# Substitutions in a nanobody against a plant NTF2 domain-containing protein

Target, an NTF2 domain-containing protein from Pentapetalae: MDPDAVAKAFVEHYYSTFDANRSGLANLYRESSMMTFEGQKGSQGIVAKLTSLPFQQCKHSITTVDCQPTGPAGGMLVFVSGNLQLVGEQRALKFSQTFHLMSTLQGDVYVLNDIYRLNHA

Starting nanobody: QVQLVESGGGLVQAGGSLRLSCAASGRTDGILVMGWFRQAPGKERDIVAAILGISGEAYYADSVKGRFTISRDNAKNTVYLQMNSLKPEDTAVYYCNAVSLYSILRPGAGSWGQGTQVTVSS

Folding the sequences together gives this model.
């Protein structure tokens, strides 16, 4: 399967879940996972942080998806750019997000590193 | 584990049509993309078409664009390949493939079916 198609399918799954019910992302994060959200780093309670964000209803619209394998360990780096529409806001925000996907020893995929940015100037 | 069963292959004259089906079972809840590959005698297995699980966006090899259509029925976990205007060079074993969250990073990613033979006579 083409890696670009696989990366796009992952991104569709992620944001569909995020926008519909972001607590459903829990299976993608582990204790070793780290997220930087608008410059704030954290490794504990990542999904709880996402569900506590000051915008509950939103829509991500994806513009670009790029991916690269990350060395012999079999990981994948995924870069996403697009627009975030918040309910009640007239203007969409630009966003970008970088995922570093890894496998557990059991073969399940998870997000090891996650960097999310809005409104890049 | 995802199990894939292909059907719909057979013998057809050039210019004819066939519709392949691939039914997925088992751990289907994490399937991200499904697709079709084919392997002609003496050749490597090549991608034919793929369809994304959520958006339904479809991808085609250049050799089949305009003649083949991939579609899905998510309620049945089944993908279809409608093959029209068939040519002798389309003769191959056609394999279904599914990539899931549980297999996304493995070499040769995903689950494979046993294959279905398509033979196009001139």
């Amino acid at each position: 399967m083409d890696p670009d198609a696989v990366a796009k399918a992952f991104v569709e799954h992620y944001y569909s879940t995020f926008d519909a019910n972001r607590s459903g992302l829990a299976n993608l994060y582990r204790e070793s996972s780290m997220m930087t959200f608008e410059g704030q780093k954290g490794s504990q309670g990542i999904v709880a942080k996402l569900t506590s964000l000051p915008f509950q209803q939103c829509k991500h619209s994806i513009t670009t998806v790029d991916c690269q394998p990350t060395g012999p360990a079999g990981g994948m780096l995924v870069f996403v750019s697009g627009n975030l529409q918040l309910v009640g806001e007239q203007r969409a925000l630009k966003f970008s997000q970088t995922f570093h996907l890894m496998s557990t020893l059991q073969g399940d995929v998870y997000v090891l590193n996650d960097i999310y940015r809005l409104n890049h100037a | 584990q995802v199990q894939l069963v292909e059907s719909g292959g057979g013998l057809v004259q050039a210019g004819g049509s066939l519709r392949l089906s691939c039914a997925a079972s088992g751990r289907t809840d994490g399937i991200l993309v499904m697709g079709w590959f084919r392997q002609a005698p003496g050749k490597e297995r090549d991608i034919v078409a793929a369809i994304l699980g959520i958006s339904g966006e479809a991808y085609y090899a250049d050799s089949v664009k305009g003649r083949f259509t991939i579609s899905r029925d998510n309620a049945k976990n089944t993908v279809y390949l409608q093959m029209n205007s068939l040519k002798p060079e389309d003769t191959a074993v056609y394999y279904c493939n599914a990539v899931s969250l549980y297999s996304i990073l493995r070499p040769g990613a995903g689950s494979w079916g046993q294959g279905t033979q398509v033979t196009v006579s001139s």

The site comprised the target's N-terminal Met1, a helical face from Ala5 to His13, and strand residues including Met76, Leu101 and Val109. Numbering is sequential along each chain and follows no antibody scheme. All structures and binding outcomes were computed, and none was measured. Each mutant was made from, and compared with, the best design so far, called the template.

## S55G and Y59R

In CDR2, Ser55 hydrogen-bonded to target Glu12, and Tyr59 to target Lys8. When S55G and Y59R were introduced, predicted binding declined. No reliable complex emerged. Losing the serine hydroxyl or placing arginine near a lysine could have been responsible.

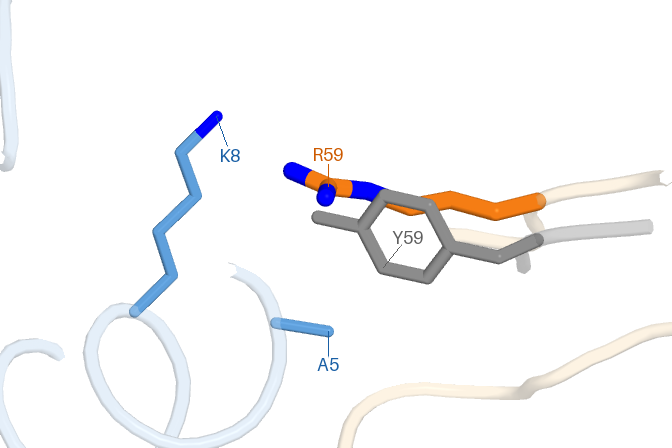
Y59R, with the old side chain gray, the new one orange, and target Ala5 and Lys8 blue. Throughout, dashed lines are the polar contacts of just the one model drawn; the description keeps to bonds found in a majority of the models.

## V33D and Y59V

Val33 in CDR1 rested against target Met1, while Tyr59 bonded to target Lys8. Following V33D and Y59V, the nanobody was expected to bind less tightly. Its placement was uncertain, but a carboxylate would probably suit the nonpolar methionine poorly.

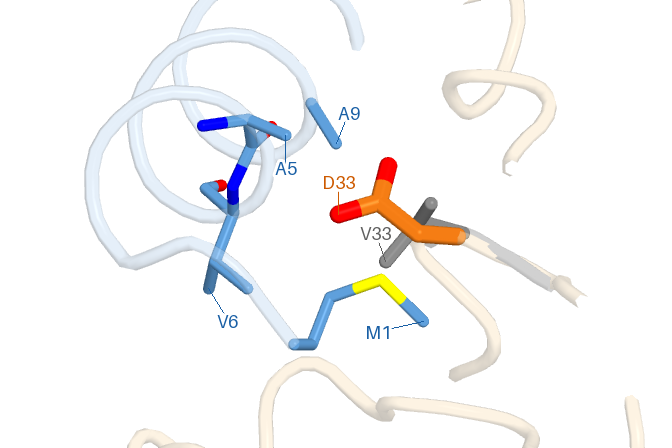
V33D laid onto the template's pose, near target Met1, Ala5, Val6 and Ala9.

## G35S and I54L

Gly35 in CDR1 grazed target Met1, and Ile54 in CDR2 lay against target Glu12 and His13. G35S with I54L was modelled as affinity-reducing. Without a dependable structure, added bulk at 35 could not be distinguished from altered branching at 54.

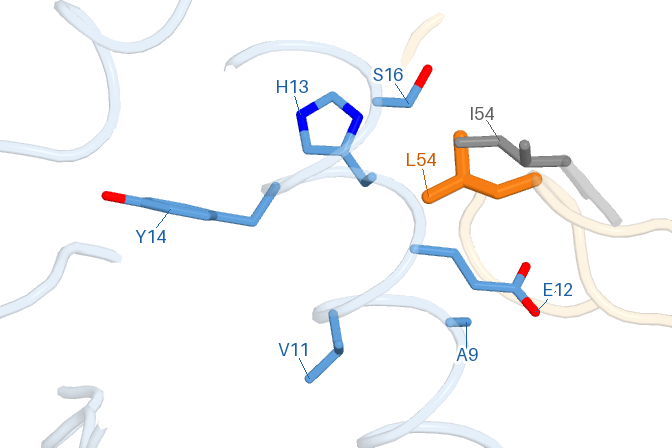
I54L laid onto the template's pose, with target residues including Glu12 and His13.

## I54K and V99L

Ile54 contacted target Glu12 and His13, and Val99 in CDR3 contacted target Met1 and Val6. For I54K with V99L, the predicted verdict was impairment. Lysine might have paired with the glutamate, but no trustworthy pose supported this or explained the loss.

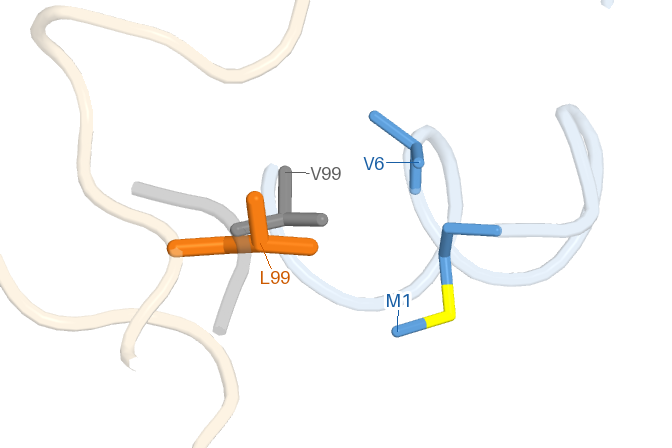
V99L beside target Met1 and Val6.

## Y59E

Y59E replaced the tyrosine bonded to target Lys8 with an acid. Computed affinity fell, and the binding mode was unresolved. Opposite charge was evidently insufficient, perhaps because this position needed nonpolar bulk.

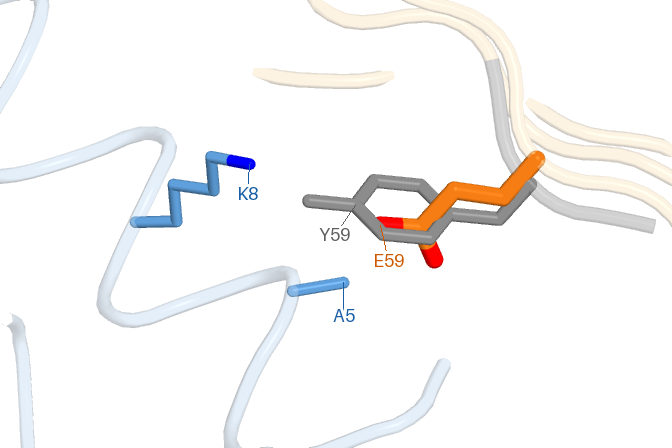
Y59E beside target Ala5 and Lys8.

## L32D

Leu32 in CDR1 packed against target Ala9, Phe10 and His13. L32D worsened predicted binding and left no convincing complex. Aspartate probably gave up hydrophobic contact and was costly to strip of water on this face.

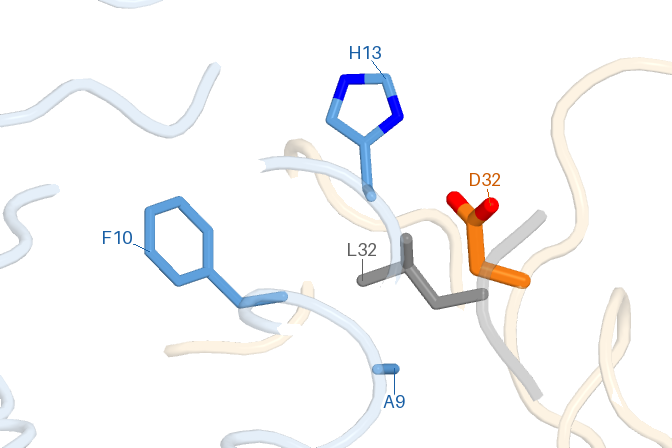
L32D beside target Ala9, Phe10 and His13.

## L32V and S55E

L32V shortened the same leucine, and S55E replaced the serine bonded to target Glu12. When both were introduced, modelled binding declined. No pose was dependable, leaving reduced packing and repulsion between glutamates as possible causes.

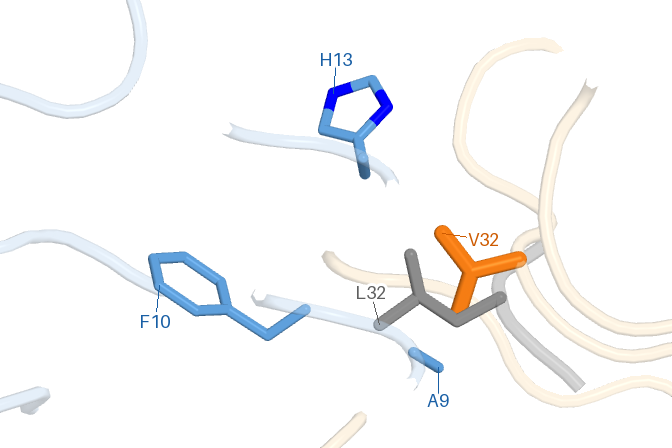
L32V beside target Ala9, Phe10 and His13.

## Y59L and I104L

Tyr59 bonded to target Lys8, and Ile104 in CDR3 sat against target Val6, Phe10 and Val109. Following Y59L and I104L, the nanobody was predicted to bind more tightly, and this mutant became the template.

Leu104 kept the same partners, Leu59 brushed target Ala5, and Ile54 lost contact with target His13. The tyrosine's hydrogen bond thus appeared dispensable. Either leucine may have fitted better, although the contacts did not explain the gain.

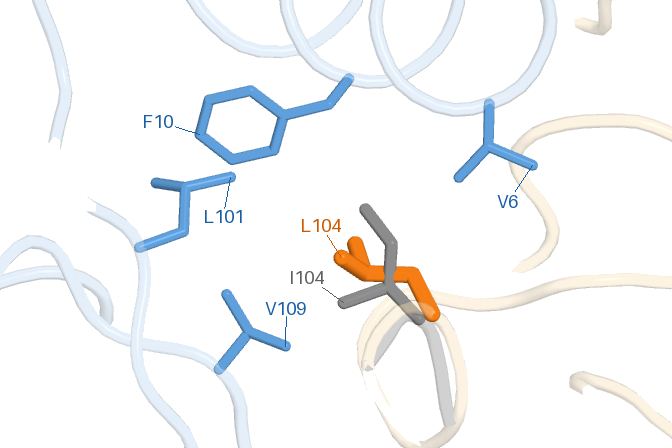
I104L among target Val6, Phe10, Leu101 and Val109.

## Y102K and R106Q

In CDR3, Tyr102 only skimmed target Gly107 and Asp108, and Arg106 had no stable partner on the target. Y102K with R106Q was computed to be strongly affinity-enhancing, and both were carried forward.

Lys102 formed a salt bridge with target Asp108 and a hydrogen bond to the backbone of target Gln106. The binder's own Gln106 lightly touched target Gly107. Elsewhere, Gly53 gained a backbone hydrogen bond to target Glu12, and Glu57 no longer sat close to that like charge. Val33 gained target Ala9, while Leu32 lost target Ala9 and Phe10. The salt bridge was a plausible contributor, but neither substitution was tested alone.

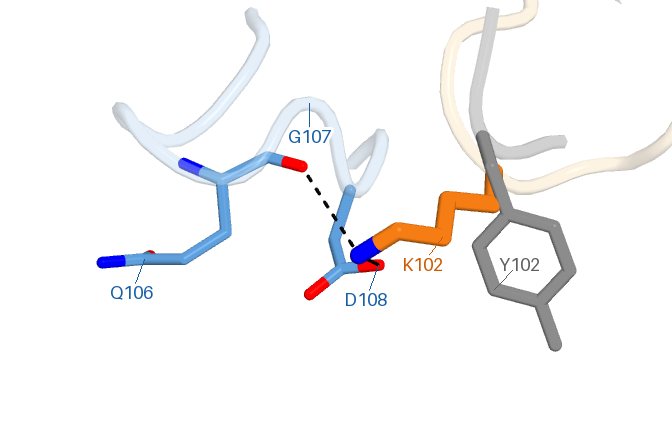
Y102K beside target Gln106, Gly107 and Asp108.

## V33D and L59H

In the new template, Val33 contacted target Met1 and Ala9, and Leu59 contacted target Asp4 and Ala5. For V33D with L59H, the predicted verdict was severe impairment, with no credible pose. Both mutants carrying Asp33 had now fared poorly, suggesting that charge was unwelcome there, though each included a change at 59.

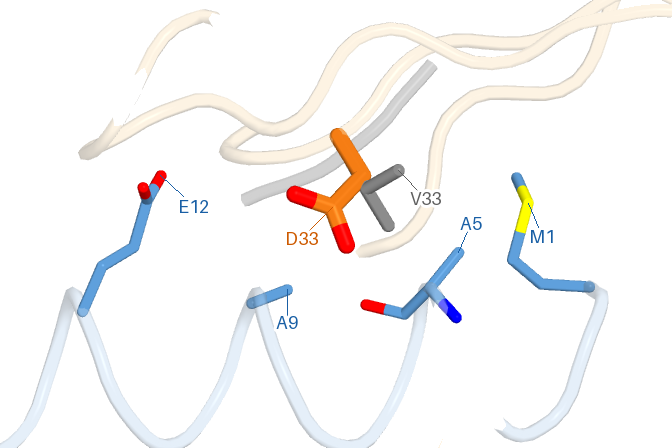
V33D laid onto the template's pose, near target Met1, Ala5, Ala9 and Glu12.

## G30I and S103D

Gly30 in CDR1 made no lasting contact, whereas Ser103 in CDR3 shared a backbone hydrogen bond with target Gly107. With G30I and S103D, predicted affinity stayed about where it was, and the template was kept. Ile30 displaced Leu32 as a partner of target His13, Leu32 returned to target Ala9 and Phe10, and Asp103 lost the backbone bond. Gains and losses may have cancelled.

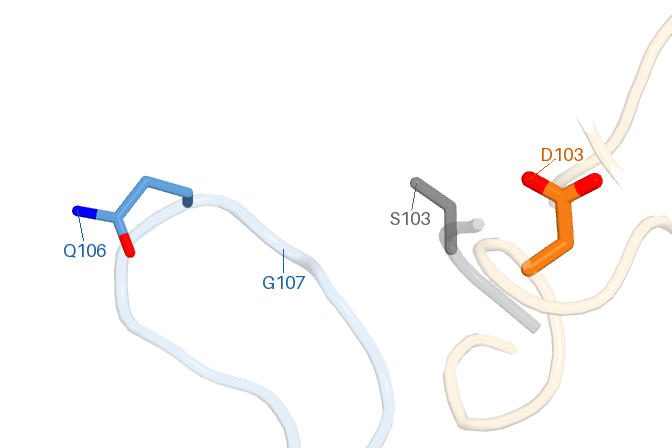
S103D beside target Gln106 and Gly107.

## L32A and L101K

Binder Leu32 touched target His13, and Leu101 in CDR3 touched target His13, Leu28 and Val109. Together, L32A and L101K worsened modelled binding. Ala32 scarcely reached the helix, and Lys101 retained only target His13. CDR3 gained a backbone bond to target Val109 but lost its hydrogen bonds to target Gln106 and Gly107. Reduced hydrophobic packing probably contributed.

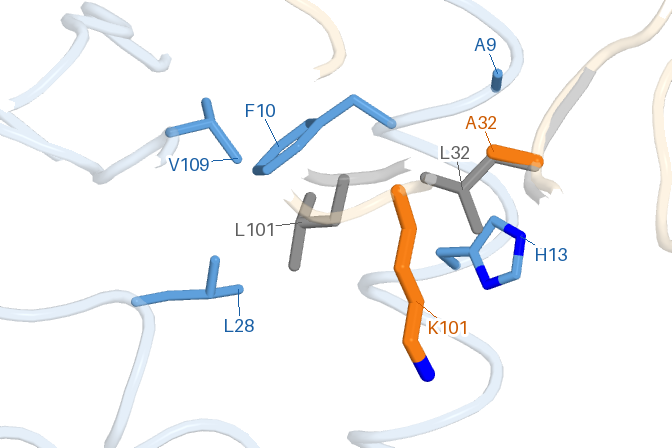
L101K and L32A near target Ala9, Phe10, His13, Leu28 and Val109.

## V33F and L52W

Val33 lay against target Met1 and Ala9, and Leu52 in CDR2 against target Lys8, Ala9 and Glu12. When V33F and L52W were introduced, predicted binding declined sharply. The complex could not be modelled reliably, possibly because the aromatic rings crowded the helix.

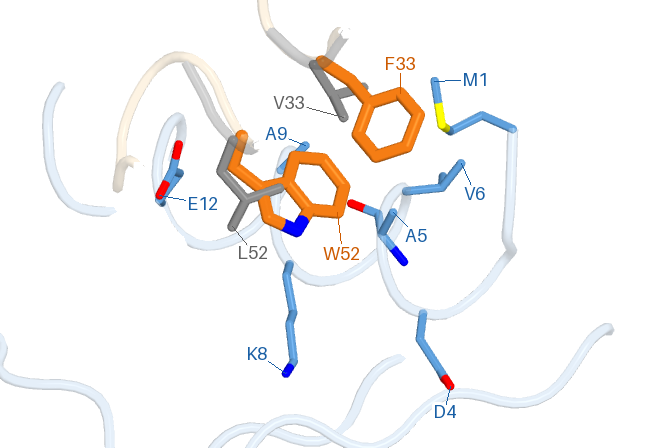
L52W and V33F laid onto the template's pose, with target residues including Met1, Lys8, Ala9 and Glu12.

## V99L

Val99 contacted target Met1. Following V99L alone, the nanobody was expected to bind about as tightly as the template, which was retained. Leu99 kept that contact. This tolerance hinted that I54K had caused the earlier paired loss, although the template had since changed.

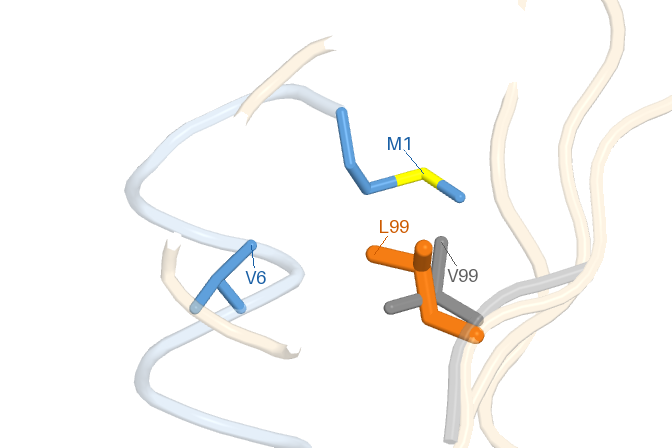
V99L beside target Met1 and Val6.

## S103G

Binder Ser103 held target Gly107 through a backbone hydrogen bond. S103G was predicted to be affinity-enhancing and entered the template.

Gly103 preserved the bond. Lys102 now packed against target Gly107, binder Leu105 reached target Ser103, and binder Gln106 bonded to the backbone of target Leu105. Contacts from Val99 to target Met1 and binder Leu101 to target Leu28 disappeared, as did the bond from Lys102 to target Gln106. Glycine may have allowed a loop conformation less accessible to serine or aspartate.

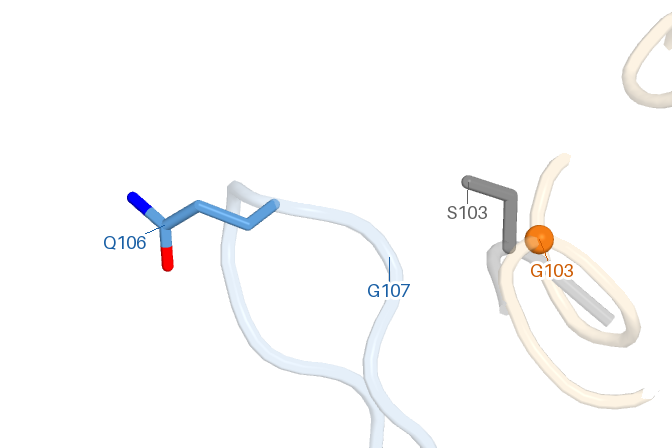
S103G beside target Gln106 and Gly107.

## L52A and G103D

Leu52 covered target Lys8, Ala9 and Glu12, and Gly103 bonded to target Gly107. For L52A with G103D, the computed verdict was severe impairment, and no reliable pose remained. Because Asp103 had been tolerated alongside G30I, lost leucine packing seemed the likelier cause, though removing glycine may have added to it.

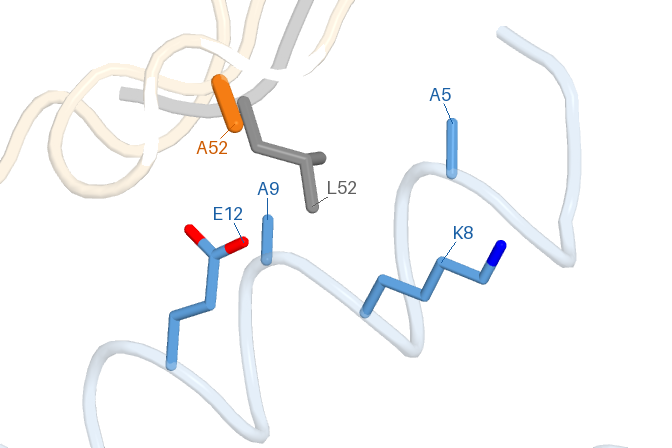
L52A beside target Ala5, Lys8, Ala9 and Glu12.

## M34N and S55T

Met34 in CDR1 grazed target Met1, and Ser55 bonded to target Glu12 through its backbone and side chain. With M34N and S55T, predicted affinity was essentially unchanged, and neither was adopted. Asn34 remained peripheral, and binder Leu105 lost target Met76. Thr55 reproduced the serine's bonds, presumably because it kept a hydroxyl.

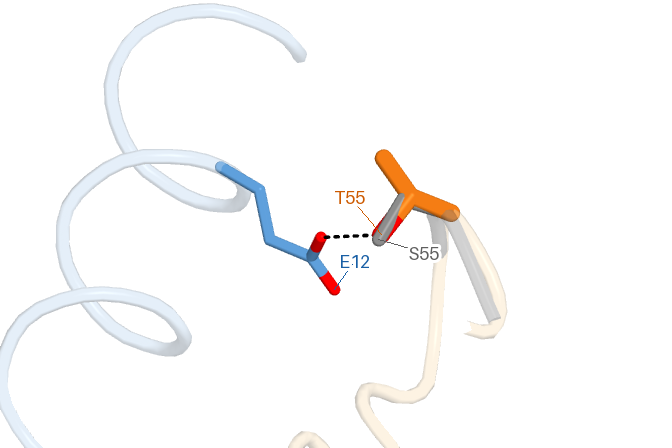
S55T beside target Glu12.

## The final design and the target's preferences

The best design carried Y59L, Y102K, S103G, I104L and R106Q. Its interface was modelled with confidence, and its predicted binding was far better than that of the starting nanobody.

Final sequence: QVQLVESGGGLVQAGGSLRLSCAASGRTDGILVMGWFRQAPGKERDIVAAILGISGEALYADSVKGRFTISRDNAKNTVYLQMNSLKPEDTAVYYCNAVSLKGLLQPGAGSWGQGTQVTVSS

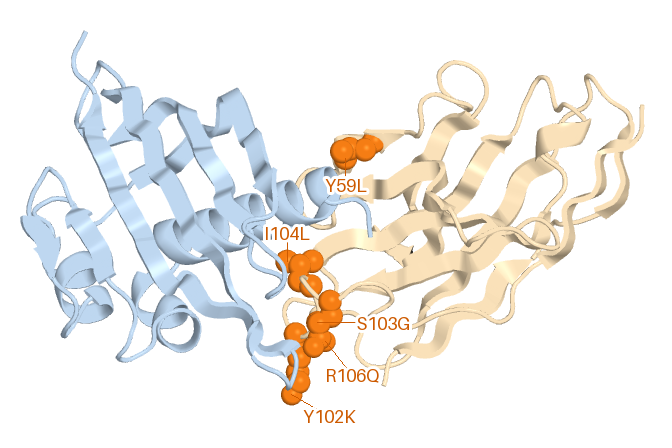
The final complex, with the target pale blue, the binder pale orange and the substituted side chains as orange spheres.

The predictions favored moderately sized aliphatic side chains along the target's N-terminus and helix, at binder positions 32, 33, 52 and 59. Binder leucines 101, 104 and 105 extended this nonpolar surface from the helix onto the strands. Polar contacts complemented it: the CDR2 backbone and a small hydroxyl residue at 55 held target Glu12, Glu57 paired with target Lys8, and Lys102 paired with target Asp108. Glycine at 103 and glutamine at 106 suited the target's turn around Gly107, although only the glycine's benefit was isolated.

The predictions disfavored acids at binder positions 32 and 59. On the weaker evidence of paired substitutions, they also argued against acids at 33 and 55, lysine at 54 and 101, large aromatics at 33 and 52, and shortening Leu32 or Leu52.